Fitting an antibody Fv to a Novosphingobium peptidyl-prolyl cis-trans isomerase

The antibody covers a broad, mixed surface on this isomerase from Novosphingobium. The light chain lies across strands presenting tyrosine, methionine and proline side chains, and reaches a helix near the C terminus. The heavy chain covers an acidic helical turn, a nearby tyrosine and a small polar loop. All structures here are computed, and every gain or loss in binding is a prediction that no experiment has checked.

The target sequence is: MMPGNAGRLAALVLAAAVSLGAAPASTAPAAPSPAAASVAPKVRVETLTPGTGEKPPEHSYVLINYKGMLPDGTVFDENQKMPMALDEVVPGFALGLVQMQRGGKYKLTIPPELGYGAQASGPIPANATLVFEIDLLDFKTPDEIAVMQQMHDQQLQGQQAPAPAPQPGQ

The starting antibody is: VH: EVQLVESGGGLVQPGGSLRLSCAASGFNFSGYSMSWVRQAPGKGPEWVANIRYWNGTTHYVDSVKGRFTISRDNAKNSLYLQMNSLRAEDTAVYYCARSSKTTRVLDYWGQGTLVTVSS VL: DIQMTQSPSSLSASVGDRVTVTCRASEFILYYLNWYQQKPGKAPKVLIYAADKLESGVPSRFSGSGSGTDFTLTISSLQPEDFATYYCQQDLRYPFTFGQGTKLEIK

Folding the sequences together gives this model.
Amino acid sequence: MMPGNAGRLAALVLAAAVSLGAAPASTAPAAPSPAAASVAPKVRVETLTPGTGEKPPEHSYVLINYKGMLPDGTVFDENQKMPMALDEVVPGFALGLVQMQRGGKYKLTIPPELGYGAQASGPIPANATLVFEIDLLDFKTPDEIAVMQQMHDQQLQGQQAPAPAPQPGQ
Amino acid sequence: EVQLVESGGGLVQPGGSLRLSCAASGFNFSGYSMSWVRQAPGKGPEWVANIRYWNGTTHYVDSVKGRFTISRDNAKNSLYLQMNSLRAEDTAVYYCARSSKTTRVLDYWGQGTLVTVSS
Amino acid sequence: DIQMTQSPSSLSASVGDRVTVTCRASEFILYYLNWYQQKPGKAPKVLIYAADKLESGVPSRFSGSGSGTDFTLTISSLQPEDFATYYCQQDLRYPFTFGQGTKLEIK
Repeated sequence: MMPGNAGRLAALVLAAAVSLGAAPASTAPAAPSPAAASVAPKVRVETLTPGTGEKPPEHSYVLINYKGMLPDGTVFDENQKMPMALDEVVPGFALGLVQMQRGGKYKLTIPPELGYGAQASGPIPANATLVFEIDLLDFKTPDEIAVMQQMHDQQLQGQQAPAPAPQPGQ
Repeated sequence: EVQLVESGGGLVQPGGSLRLSCAASGFNFSGYSMSWVRQAPGKGPEWVANIRYWNGTTHYVDSVKGRFTISRDNAKNSLYLQMNSLRAEDTAVYYCARSSKTTRVLDYWGQGTLVTVSS
Repeated sequence: DIQMTQSPSSLSASVGDRVTVTCRASEFILYYLNWYQQKPGKAPKVLIYAADKLESGVPSRFSGSGSGTDFTLTISSLQPEDFATYYCQQDLRYPFTFGQGTKLEIK
């Protein structure tokens, strides 16, 4: 297993603004192709192994394995059990992750506009298409985290049990 | 080799202003989110602000909102912190730090620049 | 804000000892915890990120564990160069708060 150490210097999974909610340019009034028919850049998500259940909604926190590659197969980053906030990853990554199910394995292709764009970054050349293999291991929504916090607070109150002082038969 | 070099610290009276600079080299500065972190004498670090590389979105700790402004100039490989209405509690060493691409951990820090706010 | 409480505040230990530093978050932070080392006169340096992942170039005697609210940094066999102050930091949600630190002295 390669730690994500080199990837921490060159990793490309950081969030970028999604001006493209996949549709903004594509909702413009019709105009002649190519200018009128052009659509916002899209990610491609291919299912390698199906997952089950719900997909992560916006604002989720995900836990993933990933391998980041250039189209020629050159690996530029790889890590296991990485926690990531969807609000803090590049738009192409976030757009892909919201299409995945827990337990599934996916191949995510990110065009340059939704990744690092025209500027080279470490091992990644300018205008690079990025390919990721992703295992979506788990995710939590903000509401689920709030529930976990509430349950944890109740457990601490029980451990610190200032009340009830007298119990029947004590 | 990644290098971050802060400058612009000094002694200033309460209510005054300072502008900190951080010169970056050895990496593609425009591709990284950046933070300011401060550390008061004898205390732990305190995260102050960050700026995202892809859209310029900024976040601040509440105690500096409205007084401090983080900004960047990618053409000059530089990060800035404009500090206005300075208070004694702003006295600290201010570090420029780079966010990891995969997490928000601060994987490289500068040497820091001292800001002293005192009458 | 999420409060981060470290324990102990300081300790002394001998070369070769196993050392444990703990960090407790006031709120559930999943795995969003980093550990930094700071030597006198220097900036902090990351050791562990995402609770248990070792930063590149950091010796394998350092390890992290925990999730939720309770986290541990372990040095399995203390070396003379490990004299430093250690800080935890949560990065689940803004502001990304640090603990107050644990100062480790080598006897």

Residues are numbered sequentially along each chain, not by an antibody convention. In the starting model, heavy-chain Arg52 and Arg104 form salt bridges with the target's Glu88, while light-chain Tyr32 rests on its Tyr61, Pro83 and Met84. Each mutant is built on, and compared with, the best design so far, the incumbent.

With heavy-chain T103P + light-chain L30G, predicted affinity falls. Proline in CDR-H3 still lies against the target's Met82, as threonine did. In CDR-L1, however, glycine gives up the leucine's packing on the target's Lys140, Ile145 and Met148, and the antibody moves. That lost nonpolar surface is the obvious suspect, although proline could also strain its loop. The starting design stays.

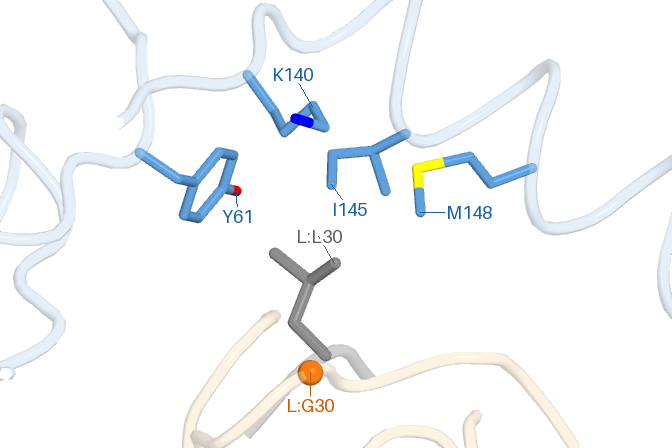
Light-chain L30G beside the target's Tyr61, Lys140, Ile145 and Met148, with the old side chain gray, the new one orange and target residues blue. Only one of the repeated predictions is pictured each time, with dashes for its possible hydrogen bonds; the text goes by what most predictions agree on, which may be fewer bonds.

Heavy-chain Y32W + light-chain K53E is disfavored by the calculation. In an altered pose, the CDR-H1 tryptophan hydrogen-bonds to the target's Ser121, where tyrosine had no lasting contact. The CDR-L2 lysine had hydrogen-bonded to the backbone of the target's Gln80 and Lys81 and packed on Met82; glutamate merely lies against Gln80 and Lys81. A carboxylate cannot donate to backbone carbonyls, which may outweigh the new bond. Neither replacement is kept.

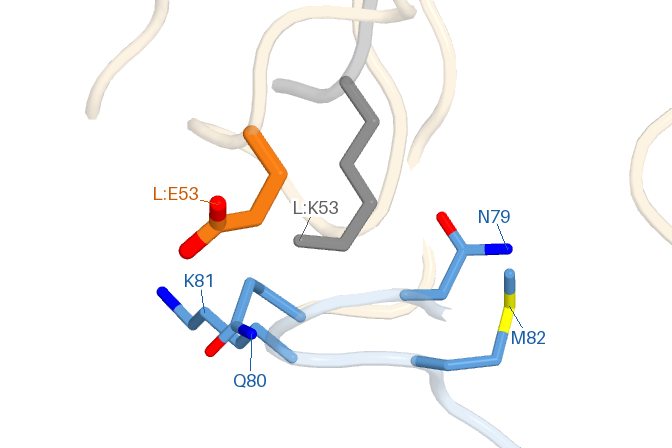
Light-chain K53E with the target's Asn79, Gln80, Lys81 and Met82.

Light-chain Y31D is predicted to strengthen binding. This CDR-L1 tyrosine packed on the target's Leu63 and Pro83, and aspartate only grazes them, so the contacts do not explain the gain. The antibody does resettle, and perhaps removing the ring lets its neighbors sit better. This mutant becomes the incumbent.

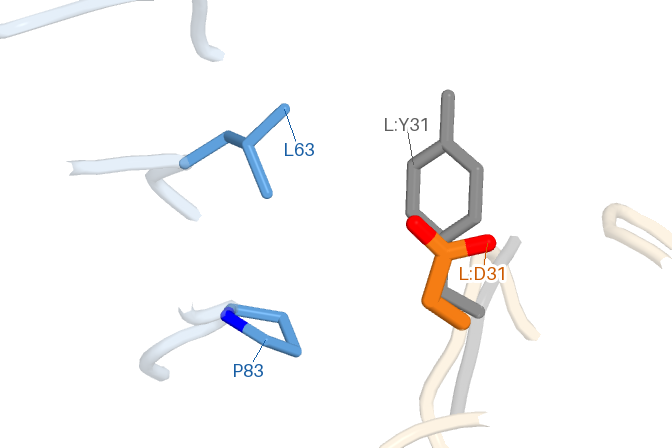
Light-chain Y31D near the target's Leu63 and Pro83.

The modelled interface deteriorates sharply with light-chain L30I + Y32E. In the incumbent, light-chain Leu30 leans on the target's Lys140 and Ile145, and Tyr32 covers Tyr61, Pro83 and Met84 while hydrogen-bonding to the backbone of Met84 and Ala85. The mutant cannot be placed reliably, so its contacts are unknown. Putting a charge on that nonpolar patch seems the likelier problem, but the branched isoleucine is not cleared. Both are dropped.

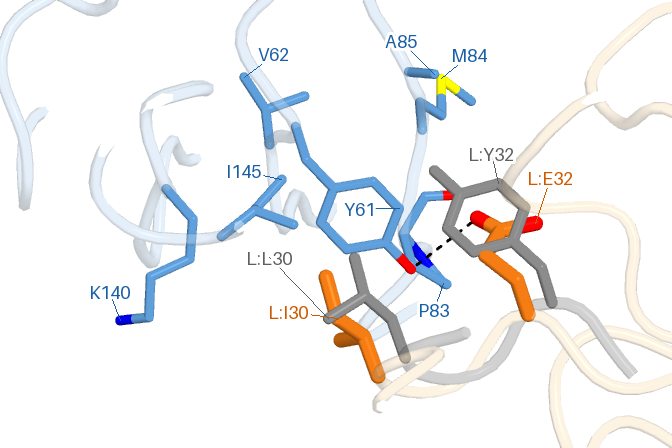
Light-chain Y32E + L30I among the target's Tyr61, Val62, Pro83, Met84, Ala85, Lys140 and Ile145.

Heavy-chain R52Y + light-chain Y94F lowers predicted affinity. Both positions face the target's Glu88. The CDR-H2 arginine made a salt bridge with it and hydrogen-bonded to the backbone of Asp87; tyrosine, in a shifted pose, packs and hydrogen-bonds on Glu88 but brings no charge. In CDR-L3, phenylalanine lacks the hydroxyl that bonded to Glu88 and hardly reaches it. The carboxylate is probably left less well satisfied, and the incumbent stands.

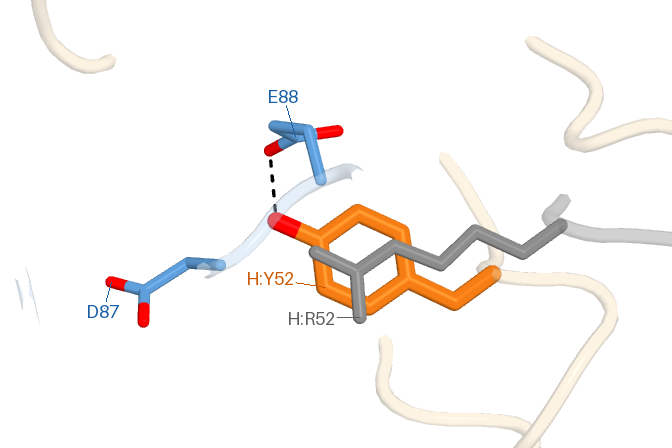
Heavy-chain R52Y with the target's Asp87 and Glu88.

For heavy-chain G31R + light-chain L30N, predicted affinity falls steeply, and no trustworthy binding mode emerges. The CDR-H1 glycine had no persistent contact, whereas the leucine packed on the target's Lys140 and Ile145. Arginine may be too large for its place, and asparagine is a polar substitute for a greasy side chain. Their effects cannot be separated, and the pair is discarded.

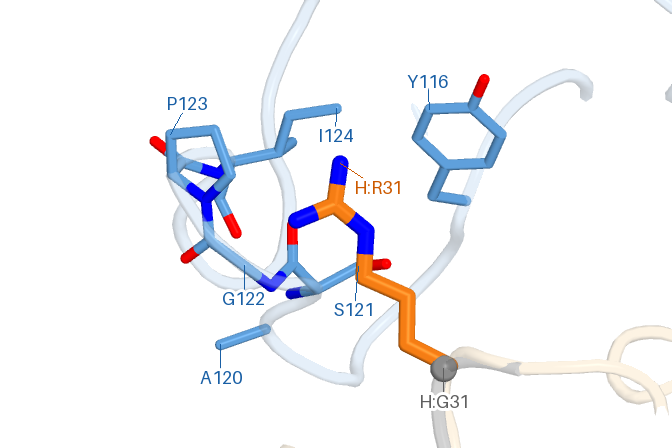
Heavy-chain G31R, with the mutant laid onto the incumbent's pose, near the target's Tyr116, Ala120, Ser121, Gly122, Pro123 and Ile124.

The calculation strongly disfavors light-chain F28G + A50S. Light-chain Phe28, in CDR-L1, lay on the target's helical Met148 and Gln149, with its backbone hydrogen-bonded to Gln149, and Ala50, in CDR-L2, touched Pro83. Again the complex is too uncertain to read. Glycine removes a whole ring and loosens the loop, while serine adds a hydroxyl at a nonpolar contact; either could contribute. The incumbent is unchanged.

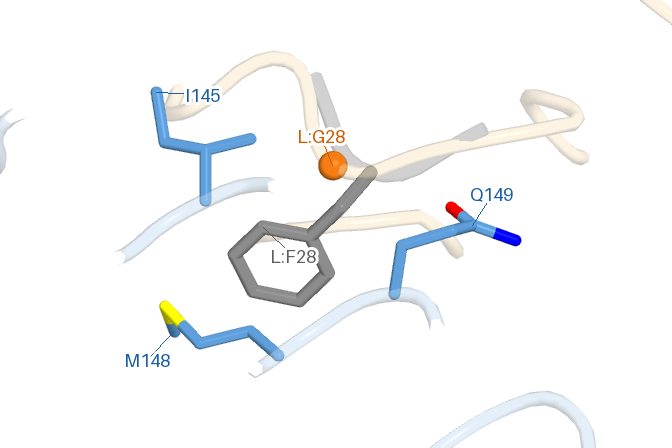
Light-chain F28G, with the mutant superposed on the incumbent's pose, beside the target's Ile145, Met148 and Gln149.

Heavy-chain R52L alone is predicted to weaken binding. Leucine packs against the target's Glu88 as the antibody readjusts, but the salt bridge and the bond to the Asp87 backbone are gone. This isolates position 52 and agrees with the earlier tyrosine mutant: the acidic turn appears to want a positive hydrogen-bond donor here. Arginine stays.

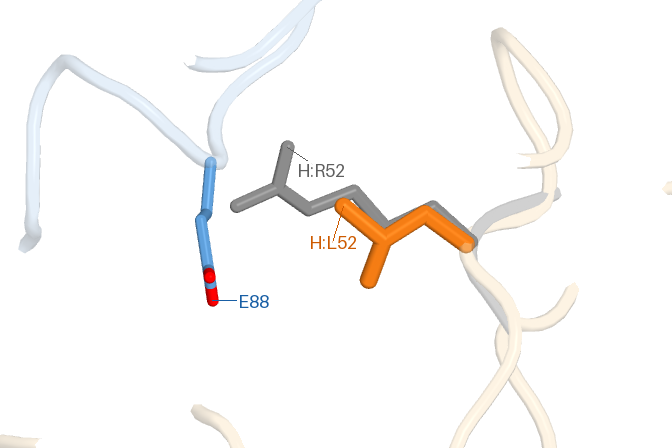
Heavy-chain R52L at the target's Glu88, with the old antibody laid onto the new pose.

With heavy-chain T102N + light-chain Y32F, the modelled interface improves. The CDR-H3 threonine packed on the target's Met84. Asparagine instead lies against Val89 and hydrogen-bonds to Tyr116 and the backbone of Val90, as suits an amide that can both donate and accept. The pose changes, and heavy-chain Lys101 gains packing on Tyr116. Phenylalanine keeps the ring on the target's Tyr61, Pro83 and Met84 while giving up the tyrosine's backbone bonds. The new polar network is a plausible source of the gain, but neither replacement is tested alone, and both go forward.

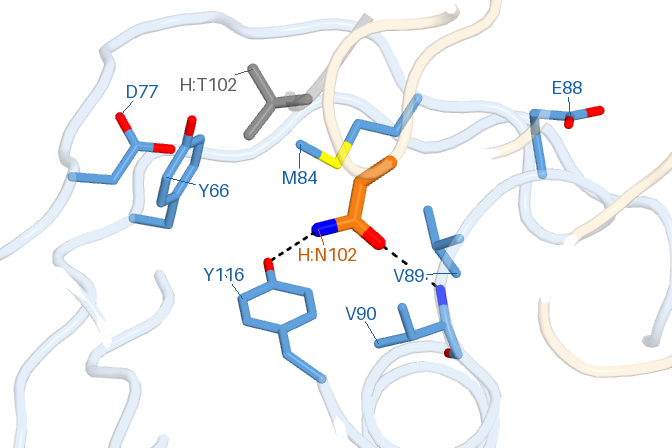
Heavy-chain T102N among the target's Tyr66, Asp77, Met84, Glu88, Val89, Val90 and Tyr116.

Heavy-chain S33G leaves predicted affinity about where it was. Neither serine nor glycine at this CDR-H1 position holds a contact with the target, so although the pose moves, there seems little to win or lose. The incumbent keeps its serine.

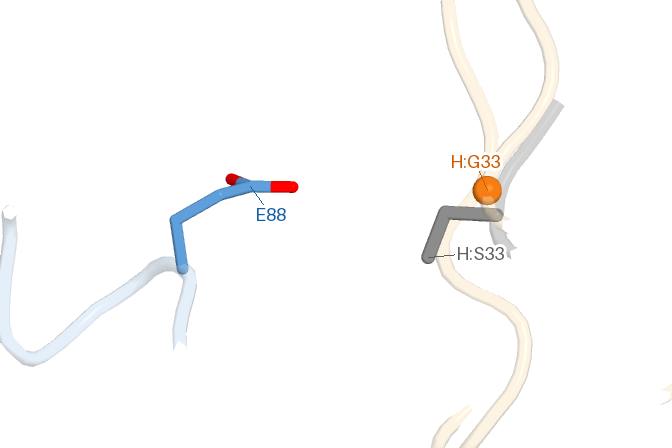
Heavy-chain S33G with the target's Glu88.

Predicted affinity rises with heavy-chain G31T + Y53W. Where glycine offered no side chain, threonine packs on the target's Tyr116 and Ser121 and hydrogen-bonds to Ser121. In CDR-H2, tyrosine touched the target's Val90, and the larger indole spans both Val90 and Tyr116. As the antibody settles, heavy-chain Asn28 gains a hydrogen bond to the target's Gln119, and Lys101 packs on Ser121. The two replacements appear to fill space around Tyr116, though their shares are unknown. Both enter the incumbent.

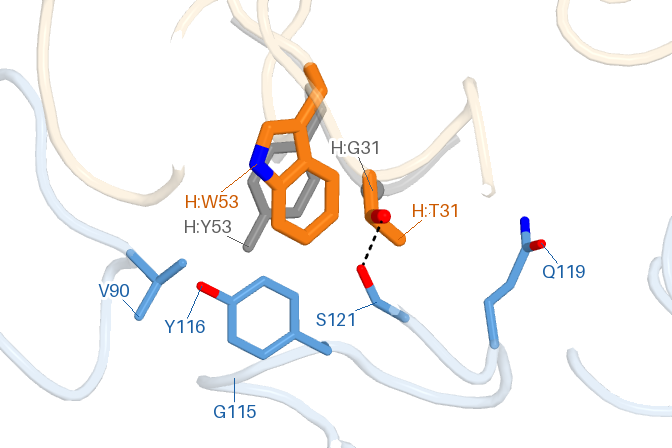
Heavy-chain Y53W + G31T with the target's Val90, Gly115, Tyr116, Gln119 and Ser121.

Heavy-chain N102V + light-chain Y49L is disfavored by the calculation. Valine cannot make the asparagine's hydrogen bonds to the target's Val90 and Tyr116, and packs instead on Tyr66, Met82 and Met84. Leucine, at a framework position, keeps the tyrosine's contact with the target's Met82 but loses its bond to Asn79. In the rearranged complex, heavy-chain Thr103 picks up Met82 and light-chain Tyr94 engages Glu88, while heavy-chain Asn28 loses its bond to Gln119 and light-chain Lys53 its packing on Asn79. The new contacts apparently do not repay the lost ones, and the mutant is set aside.

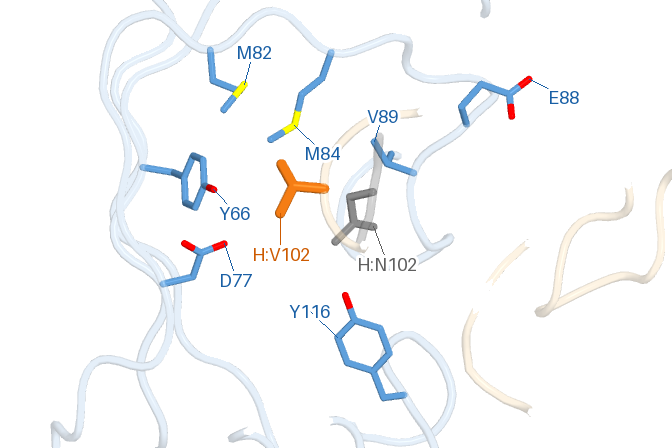
Heavy-chain N102V among the target's Tyr66, Asp77, Met82, Met84, Glu88, Val89 and Tyr116.

Heavy-chain N102G + light-chain L30G is predicted to weaken binding. The CDR-H3 glycine loses the amide's hydrogen bonds and only brushes the target's Met84, Glu88 and Val89. The CDR-L1 glycine abandons the leucine's packing on Tyr61, Lys140 and Ile145. As the antibody shifts, heavy-chain Thr31 reaches the target's Gln119, and light-chain Thr69 takes over from Phe28 against His152. Either truncation could account for the decline, and neither is retained.

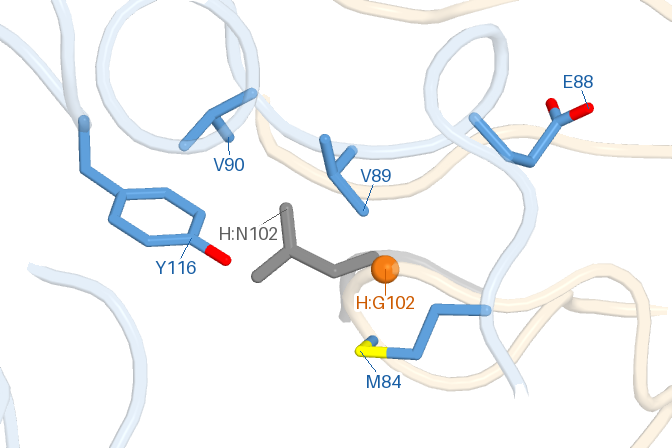
Heavy-chain N102G with the target's Met84, Glu88, Val89, Val90 and Tyr116.

Light-chain F32M makes no clear difference to predicted affinity. Methionine still covers the target's Tyr61 and Pro83, though not Met84 and Ala85, and light-chain Leu30 slips off Lys140. Nonpolar bulk may therefore matter more here than aromaticity. The incumbent keeps phenylalanine.

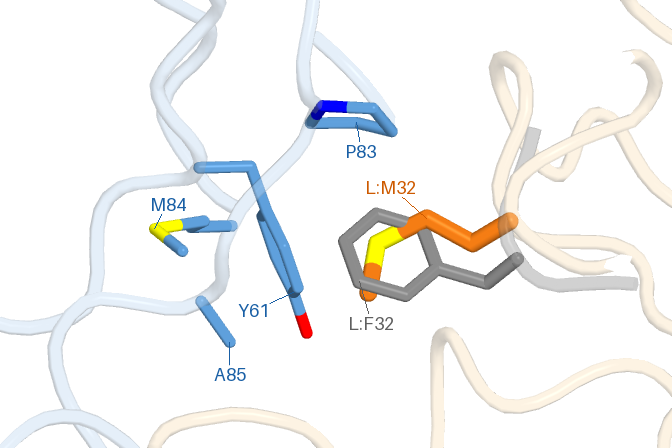
Light-chain F32M against the target's Tyr61, Pro83, Met84 and Ala85.

The best design overall carries heavy-chain G31T + Y53W + T102N and light-chain Y31D + Y32F. Its interface is modelled with confidence, and the calculation favors it over the start by a wide margin.

Its sequence is: VH: EVQLVESGGGLVQPGGSLRLSCAASGFNFSTYSMSWVRQAPGKGPEWVANIRWWNGTTHYVDSVKGRFTISRDNAKNSLYLQMNSLRAEDTAVYYCARSSKNTRVLDYWGQGTLVTVSS VL: DIQMTQSPSSLSASVGDRVTVTCRASEFILDFLNWYQQKPGKAPKVLIYAADKLESGVPSRFSGSGSGTDFTLTISSLQPEDFATYYCQQDLRYPFTFGQGTKLEIK

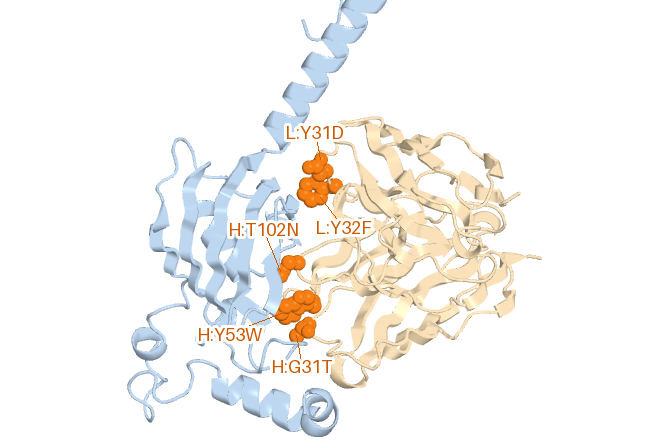
The whole final complex, with the target pale blue, the antibody pale orange and side chains that differ from the start as orange spheres.

On the heavy chain, the predictions favor positive charge against the target's Glu88, supplied by Arg52 and Arg104; the direct evidence is for Arg52. Around the target's Val90, Tyr116 and Ser121, they favor an amide at heavy-chain 102, a large aromatic at 53 and a small hydroxyl-bearing side chain at 31.

On the light chain, they favor Phe28 and Leu30 against the C-terminal helix, and a sizeable nonpolar residue at 32 over the target's Tyr61 and Pro83, with aspartate preferred to tyrosine at 31. Light-chain Tyr49 and Lys53 supply hydrogen bonds along the target's Asn79 to Lys81.

The predictions argue against neutralizing heavy-chain 52, removing the amide at heavy-chain 102, shrinking light-chain 28 or 30 to glycine, and placing glutamate at light-chain 32 or 53. Apart from the first, these warnings come from paired replacements, so they apply more firmly to the combinations than to any one residue.